# Mutating a nanobody against a MaoC-like dehydratase domain

The starting design is a 124-residue nanobody modelled against a bacterial target, the N-terminal of MaoC-like dehydratase domain-containing protein.

Starting design: QVQLVESGGGLVQAGGSLRLSCAASGFTVSDYAIGWYRQAPGKQRELVAAISPEGVRYFGDSVKGRFTISRGNAKNTVYLQMNSLSVEDTAVYYCARSDNPDGNLFLEEQYNYWGQGTQVTVSS

Target: MKAMPPLEEITALAGHQFPGGRYKIEHWENYLLTGCTGGEVLPNNMVHPVAMFHVPIRGANTSIAEMFELGQAESDLSIIPEYYDWEMFEPLIEEVTYDITGKIVTAERRQNDLGQTYDWLQFCFEMRTPDNTLSARVTMAWQFTRNLL

Predicted structure:
């Protein structure tokens, strides 16, 4: 196991930008996602909001595994999701190619109620139409536990 | 009995802020989607903001990051925080509940229960 990362390596993550990319939510994908919720396909080719679960991360050309590695996770079990915040500004539409950006907004070292150290990382992903209109934003905060005995 | 009661409306100067409250009775606000709509004289009612049971927040095009929505579950109340108000925000604001929490909350027809509204007037 590695020692706790130096504080400077963690705080330097603030402002880190993911590669970004493009993502098109196809009809078959929306049909399957909507069906998994037990719902019916929405009118006007609208995408079910459950797509915010995976589309921003995948479309920013990153992964949960890469986000774990960037924060120097001890293991998959060392990450505690604190919150997810999904904001919809316009309906997501099938067959539209969205421009997706993502970055680390905040990276801080903190302690929990037991005095154990963790690093708190806040990620933000944004989805825009080709005309640069913001359609959705996802903010998530994860605790990277530093369980050094 | 399902009831939604809006409060916090009033007169405010342009550039100012106002917080609206939607107090719910007869149901738990976190179990349903709750939305704020507004209607100015001579205009169609439009979405301002909505929040799903899962906490997904929806915003109408006209508010563009100036407004936010939250729940106070201990008070069974949904709040609309309105910042950077302009005269175009003058309207009657309505709180509404949707029986279809997984539906498209941009669609007005998804909302089945409506409050009586509270007037917001923004002076220049």

All structures are computed, and every effect on binding comes from a calculated interface score rather than an experiment. Numbering runs sequentially along each chain, without an antibody scheme.

The binder's CDR2 loop lies along a target strand. Its Arg57 and Phe59 pair with the strand's backbone, Arg57 forms salt bridges with target Asp85 and Glu87, and binder Val56 rests on target Trp86. In CDR3, Phe106 covers target Met88 through Pro91, while binder Asn104 and Leu107 meet the target loop bearing Leu42, Pro43 and Met46.

Each trial is compared with the template, the best design so far.

## p.Asn104Ile

What happens when isoleucine replaces the binder's Asn104?

Predicted affinity falls sharply. Asparagine lies against target Leu42 and Met46, but the mutant cannot be placed reliably. Despite those nonpolar neighbours, CDR3 may need the amide or tolerate branching near its backbone poorly.

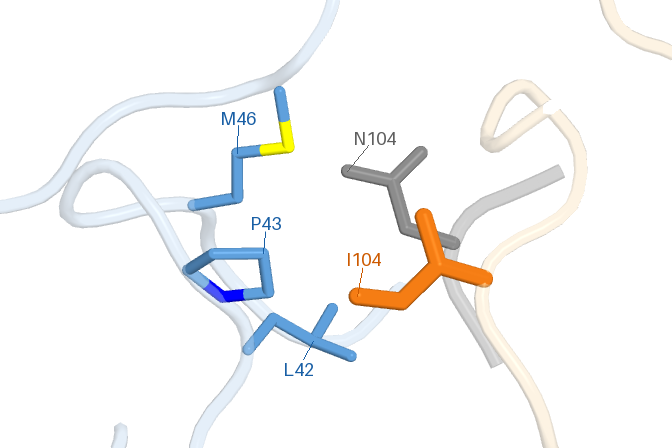
p.Asn104Ile overlaid on the template's pose, with the old side chain gray, the new one orange, and target Leu42, Pro43 and Met46 blue. These views use one predicted model apiece and draw its polar contacts as dashes; the description keeps to bonds found in a majority of the models.

## p.Gln110Leu

How does leucine fare in place of Gln110 in CDR3?

Predicted affinity rises, and this variant becomes the template. Glutamine has no consistent partner, whereas leucine reaches target Pro43, plausibly a good match for that nonpolar ring. Elsewhere, binder Glu54 gains target Phe53 and binder Val56 gains Pro49 and Met88, although binder Asn104 and Phe106 lose some packing.

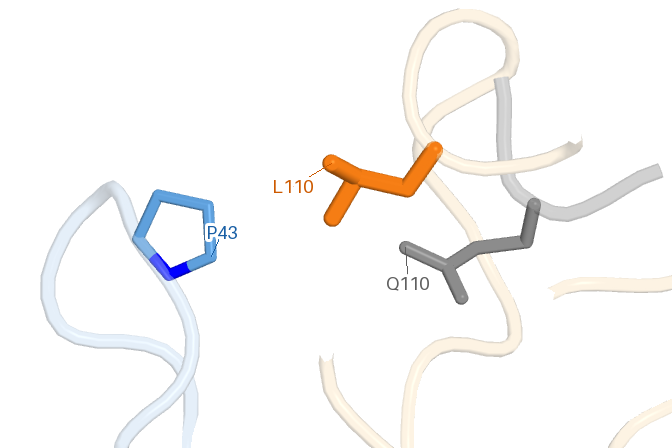
p.Gln110Leu beside target Pro43.

## p.Arg57Tyr and p.Tyr58Arg

What if these CDR2 neighbours trade side chains?

The variant is far inferior by the score. In the template, Arg57 bonds to target Asp85 and the backbone of Trp86 and Met88, while binder Tyr58 leans on target Phe89. No dependable pose survives the swap. Displacing the positive charge may contribute, but the trial cannot separate the mutations.

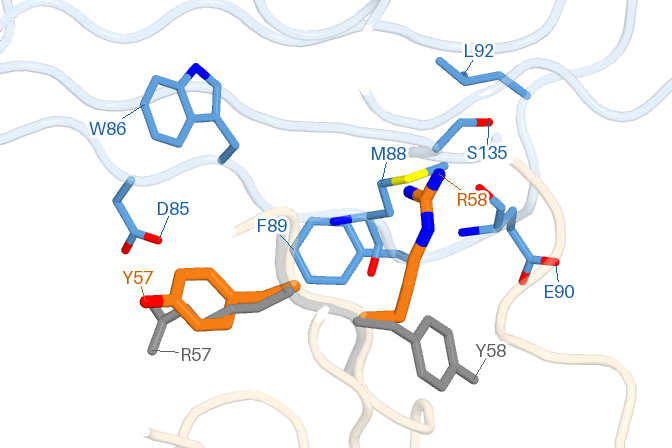
p.Arg57Tyr and p.Tyr58Arg overlaid on the template's pose, near target Asp85, Trp86, Met88 and Phe89.

## p.Val56Ile

What does an extra carbon do at binder position 56?

The design is superior by the score, so Ile56 joins Leu110 in the template. Isoleucine keeps valine's contacts with target Pro49, Trp86 and Met88 and adds Val50 and Phe53. It appears to fill the hydrophobic patch between helix and strand more completely. Binder Glu54 also gains target Val50.

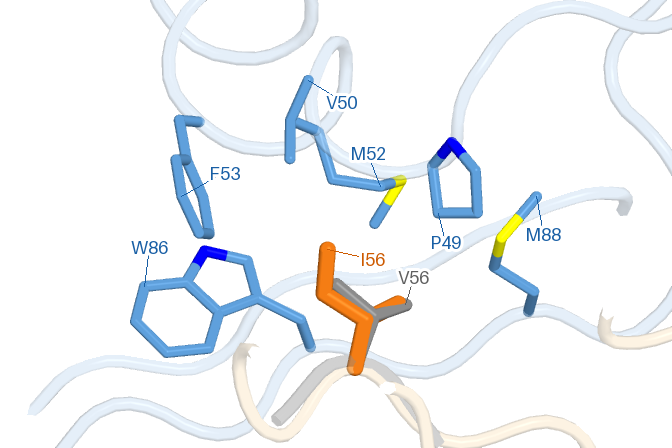
p.Val56Ile among target Pro49, Val50, Met52, Phe53, Trp86 and Met88.

## p.Asp102Gly

What follows from reducing the binder's Asp102 to glycine?

Predicted affinity falls steeply. Aspartate only grazes target Thr37, Gly39 and His48, and glycine makes a backbone hydrogen bond to His48, so local contacts do not explain the result. A more flexible CDR3 might be responsible. Binder Glu54 and Ile56 also lose helix contacts, though other contacts appear.

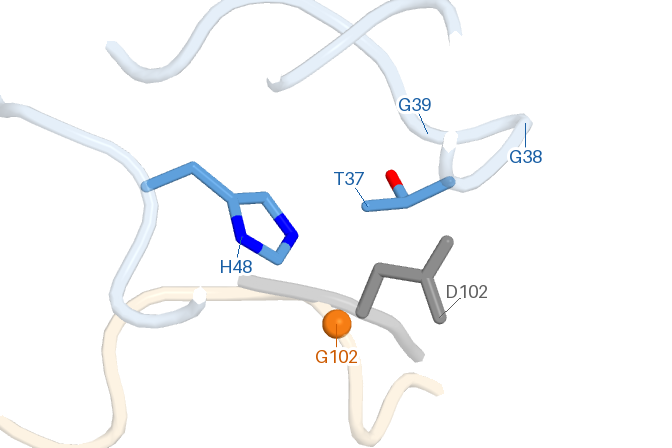
p.Asp102Gly with target Thr37, Gly38, Gly39 and His48.

## p.Ile56Gly and p.Asn104Tyr

How does the binder respond to glycine at 56 with tyrosine at 104?

It is much inferior by the score and has no reliable placement. Glycine removes the side chain spanning the target's helix and strand, while tyrosine adds bulk where asparagine just brushes target Leu42. Either could account for the loss.

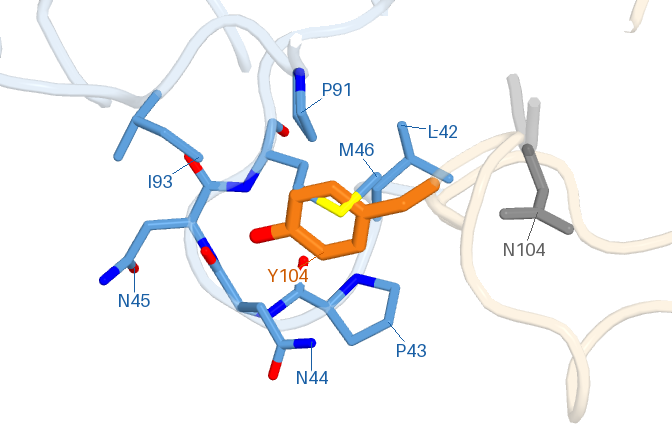
p.Asn104Tyr overlaid on the template's pose, near target Leu42, Pro43, Met46 and Pro91.

## p.Arg57Leu

What is the effect of leucine at CDR2 position 57?

There is a large fall in predicted affinity. Arg57 pairs with the backbone of target Trp86 and Met88, but the mutant docks differently, with Leu57 against target Glu108 and bonded to the backbone of Arg109 and Gln111. Arginine's charge may help align CDR2 with the acidic strand, even though this template shows no steady salt bridge there.

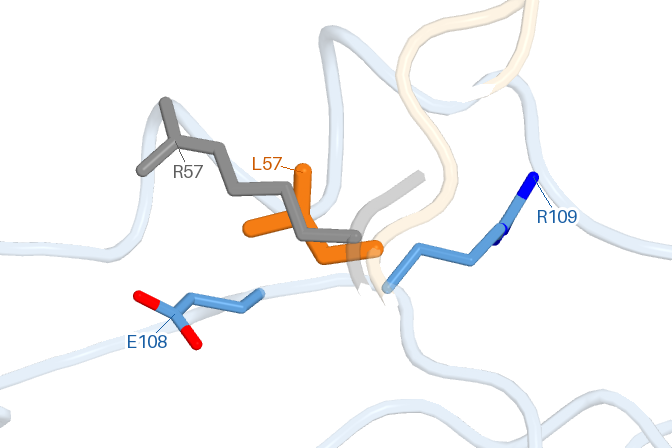
p.Arg57Leu by target Glu108 and Arg109, with the template overlaid on the variant's pose.

## p.Tyr58Arg and p.Phe106Ile

What if arginine and isoleucine replace these two binder aromatics?

Predicted affinity falls a long way. Tyr58 normally contacts target Phe89, and binder Phe106 sits among target Met46, Met88, Glu90 and Pro91. Without the rings, the pose is uncertain. Lost packing is a likely cause, though neither mutation is tested alone.

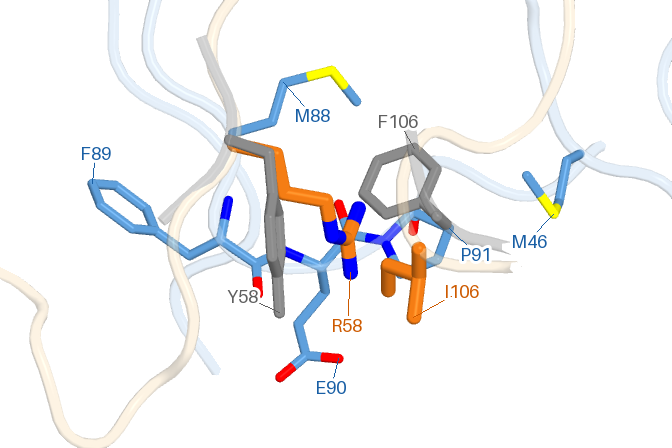
p.Tyr58Arg and p.Phe106Ile overlaid on the template's pose, with target Met46 and Met88 through Pro91.

## p.Phe106Tyr

How does tyrosine compare with the binder's Phe106?

By the score, it is far inferior. Phenylalanine's fit against target Met46, Met88, Glu90 and Pro91 gives way to an unreliable model. The added hydroxyl may crowd the site or be buried without a hydrogen-bond partner.

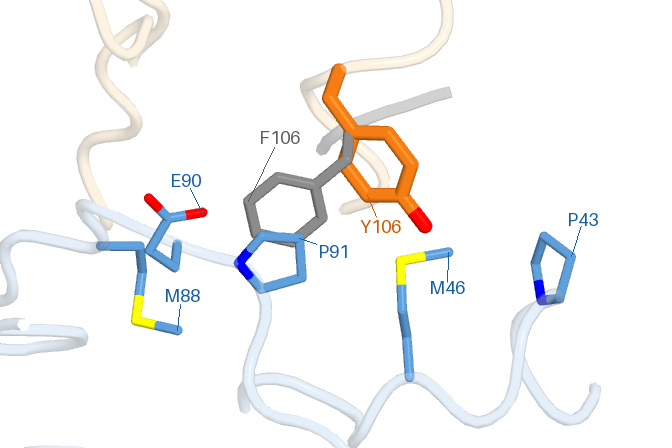
p.Phe106Tyr among target Pro43, Met46, Met88, Glu90 and Pro91.

## p.Ile56Thr

What does threonine do at CDR2 position 56?

Predicted affinity falls heavily, and no convincing pose emerges. Threonine branches as isoleucine does, but it is shorter and carries a hydroxyl. That probably suits the largely nonpolar surface of target Pro49, Val50, Phe53, Trp86 and Met88 poorly.

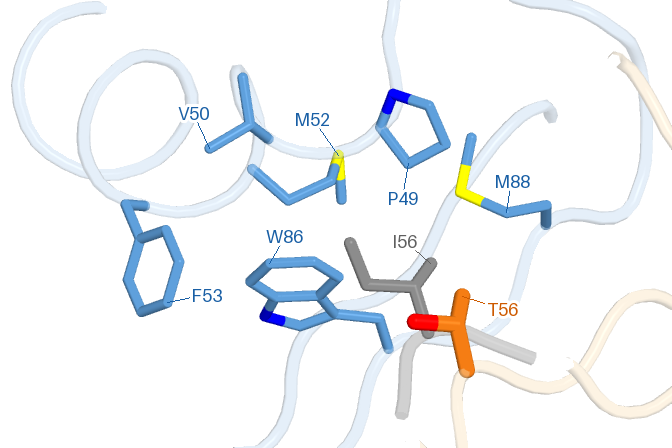
p.Ile56Thr with target Pro49, Val50, Met52, Phe53, Trp86 and Met88.

## p.Gly103Ile and p.Leu107Ser

What comes of enlarging one CDR3 residue while making another small and polar?

The pair is greatly inferior by the score. Ile103 presses on target Leu42, His48 and Pro49, which glycine only skims, but binder Ser107 loses leucine's hold on target Pro43 and Met46. The pose shifts, and CDR2 loses contact with target Phe53. Each mutation's share is unresolved.

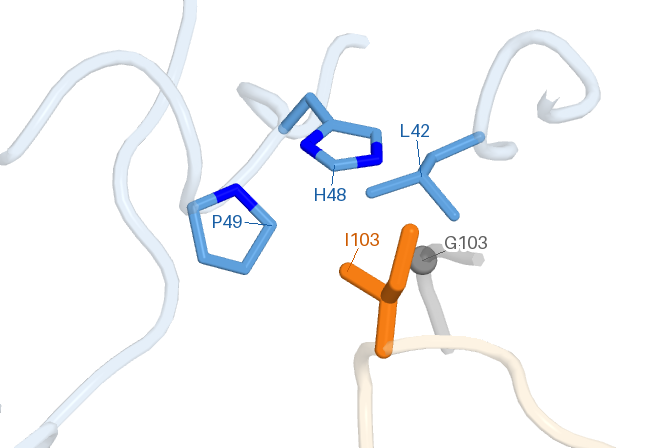
p.Gly103Ile beside target Leu42, His48 and Pro49.

## p.Ile56Tyr

How does an aromatic ring fare at binder position 56?

Predicted affinity falls sharply. Isoleucine nestles between the target's helix and strand, whereas the tyrosine variant has no trustworthy placement. The patch around target Phe53 and Trp86 may lack room for a long, rigid side chain with a polar tip.

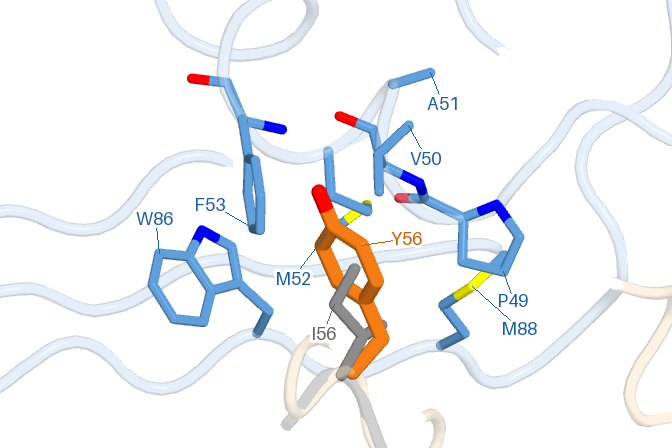
p.Ile56Tyr overlaid on the template's pose, with target Pro49 through Phe53, Trp86 and Met88.

## p.Leu107Thr

What happens with threonine alone at CDR3 position 107?

The design is inferior by a wide margin in the score. Leucine covers target Pro43 and Met46, and with threonine the complex becomes uncertain. A hydroxyl is presumably a poor partner for these nonpolar side chains, consistent with the contacts serine loses.

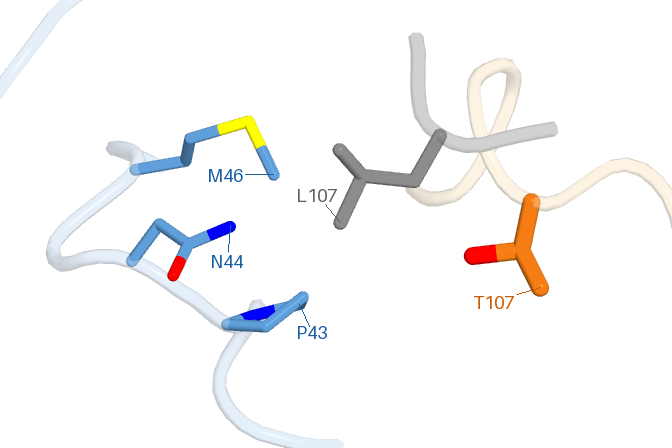
p.Leu107Thr near target Pro43, Asn44 and Met46.

## p.Phe106Arg

What if the binder's Phe106 becomes a positively charged arginine?

Predicted affinity falls steeply. The binder adopts another pose, in which Arg106 lies against target Asp113 and hydrogen-bonds to its backbone. Although target Glu90 borders the original site, the methionines and proline there seem to favor a nonpolar ring.

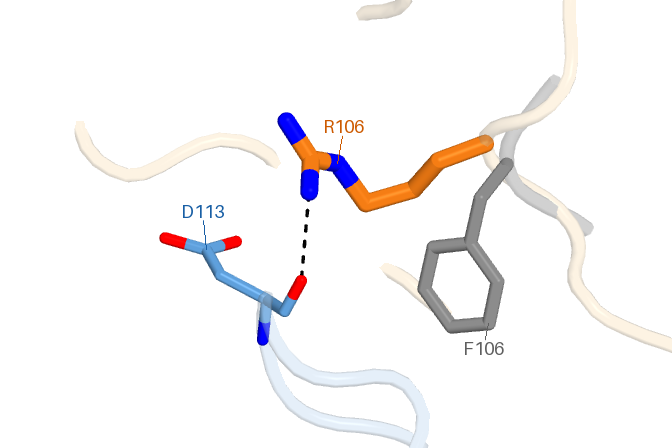
p.Phe106Arg by target Asp113, with the template overlaid on the variant's pose.

## p.Phe59Leu

How does leucine compare with Phe59 in CDR2?

It is far inferior by the score. Phe59 lies over target Glu87 and Phe89 and pairs with the backbone of Met88, while the mutant cannot be positioned with confidence. Leucine offers the same backbone groups, so the ring's broad, flat surface is probably what matters.

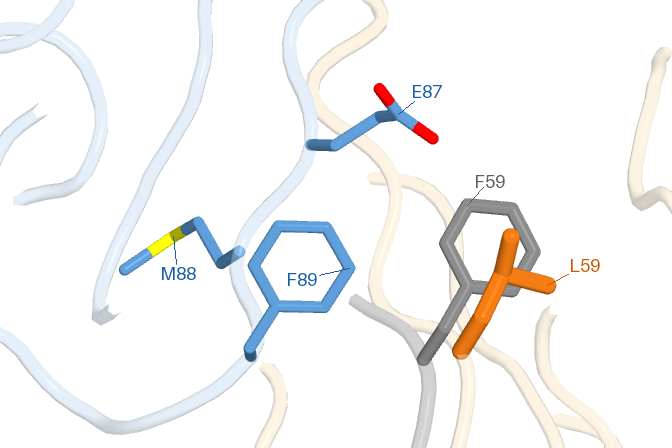
p.Phe59Leu with target Glu87, Met88 and Phe89.

## p.Gly55Arg and p.Leu107Val

What results from arginine at binder position 55 with valine at 107?

Predicted affinity rises, and both mutations enter the template. Arg55, like glycine, only brushes target Trp86. Binder Val107 keeps target Pro43 and Met46, while binder Leu110 loses Pro43. These contacts do not explain the gain, and neither mutation can take sole credit. Valine does resemble threonine in shape, which suggests that polarity is threonine's problem here.

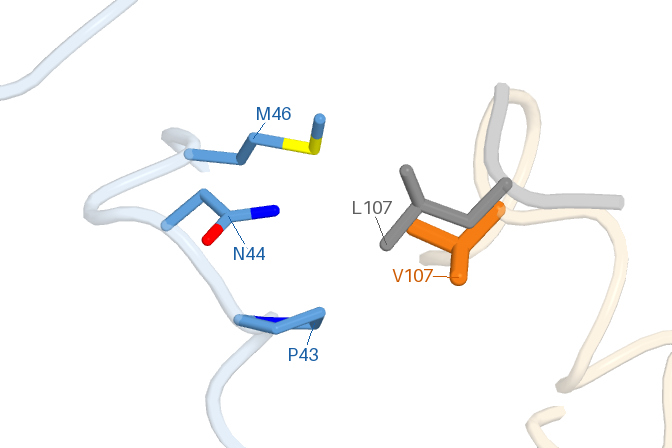
p.Leu107Val near target Pro43, Asn44 and Met46.

## p.Gly103Met

What does methionine do in place of the binder's Gly103?

Predicted affinity falls greatly. Glycine sits lightly by target Leu42, His48 and Pro49. Methionine settles against Leu42, but CDR2 loses contacts with target Val50 and Phe53. As with the Ile103 variant, bulk here may nudge the binder away from the helix.

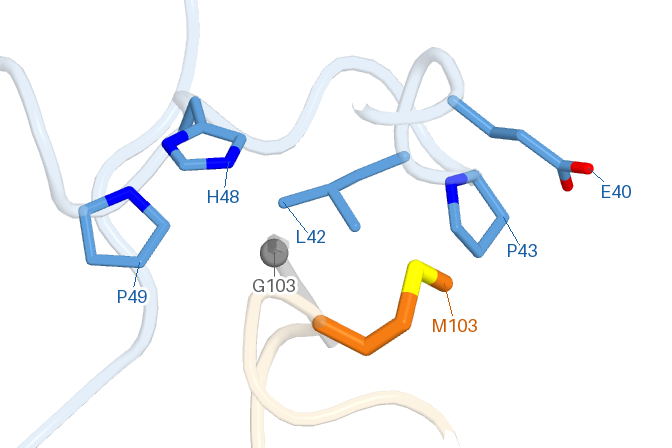
p.Gly103Met among target Glu40, Leu42, Pro43, His48 and Pro49.

## p.Gly55Arg, p.Val56Ile, p.Leu107Val and p.Gln110Leu together

The best design overall carries these four mutations. It is far superior to the starting design by the score, and its interface is confidently predicted.

Final sequence: QVQLVESGGGLVQAGGSLRLSCAASGFTVSDYAIGWYRQAPGKQRELVAAISPERIRYFGDSVKGRFTISRGNAKNTVYLQMNSLSVEDTAVYYCARSDNPDGNLFVEELYNYWGQGTQVTVSS

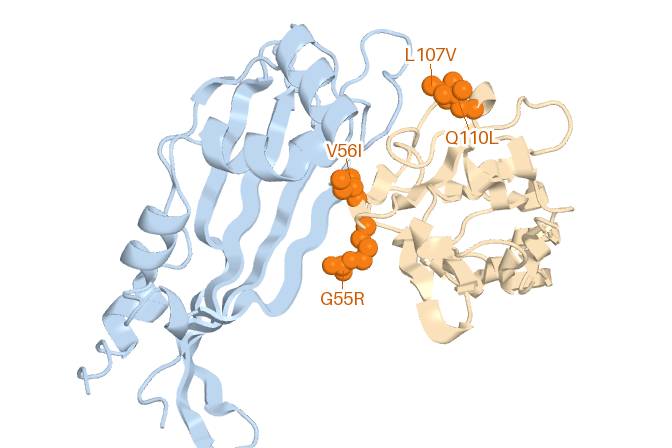
The whole final complex, with the target pale blue, the binder pale orange, and side chains that differ from the start as orange spheres.

What does this target want from a binder?

Along the target strand, the predictions favor backbone pairing through binder positions 57 and 59, with arginine at 57 facing target Asp85 and Glu87 and phenylalanine at 59 over Glu87 and Phe89. At binder position 56, isoleucine fits the hydrophobic patch best of the residues tried. Valine comes next, and threonine and tyrosine are far behind.

In CDR3, they favor phenylalanine at 106, without a hydroxyl or charge, and nonpolar valine or leucine at 107 against target Pro43 and Met46. Leucine is preferred to glutamine at binder position 110, although its contact does not persist. Binder Arg55 is compatible, but its own contribution is unknown.

The predictions also favor keeping binder Asp102, Gly103 and Asn104. They argue against bulk at 103, polar groups at 56, 106 and 107, and hydrophobic substitutions made simply because a nonpolar target residue is nearby.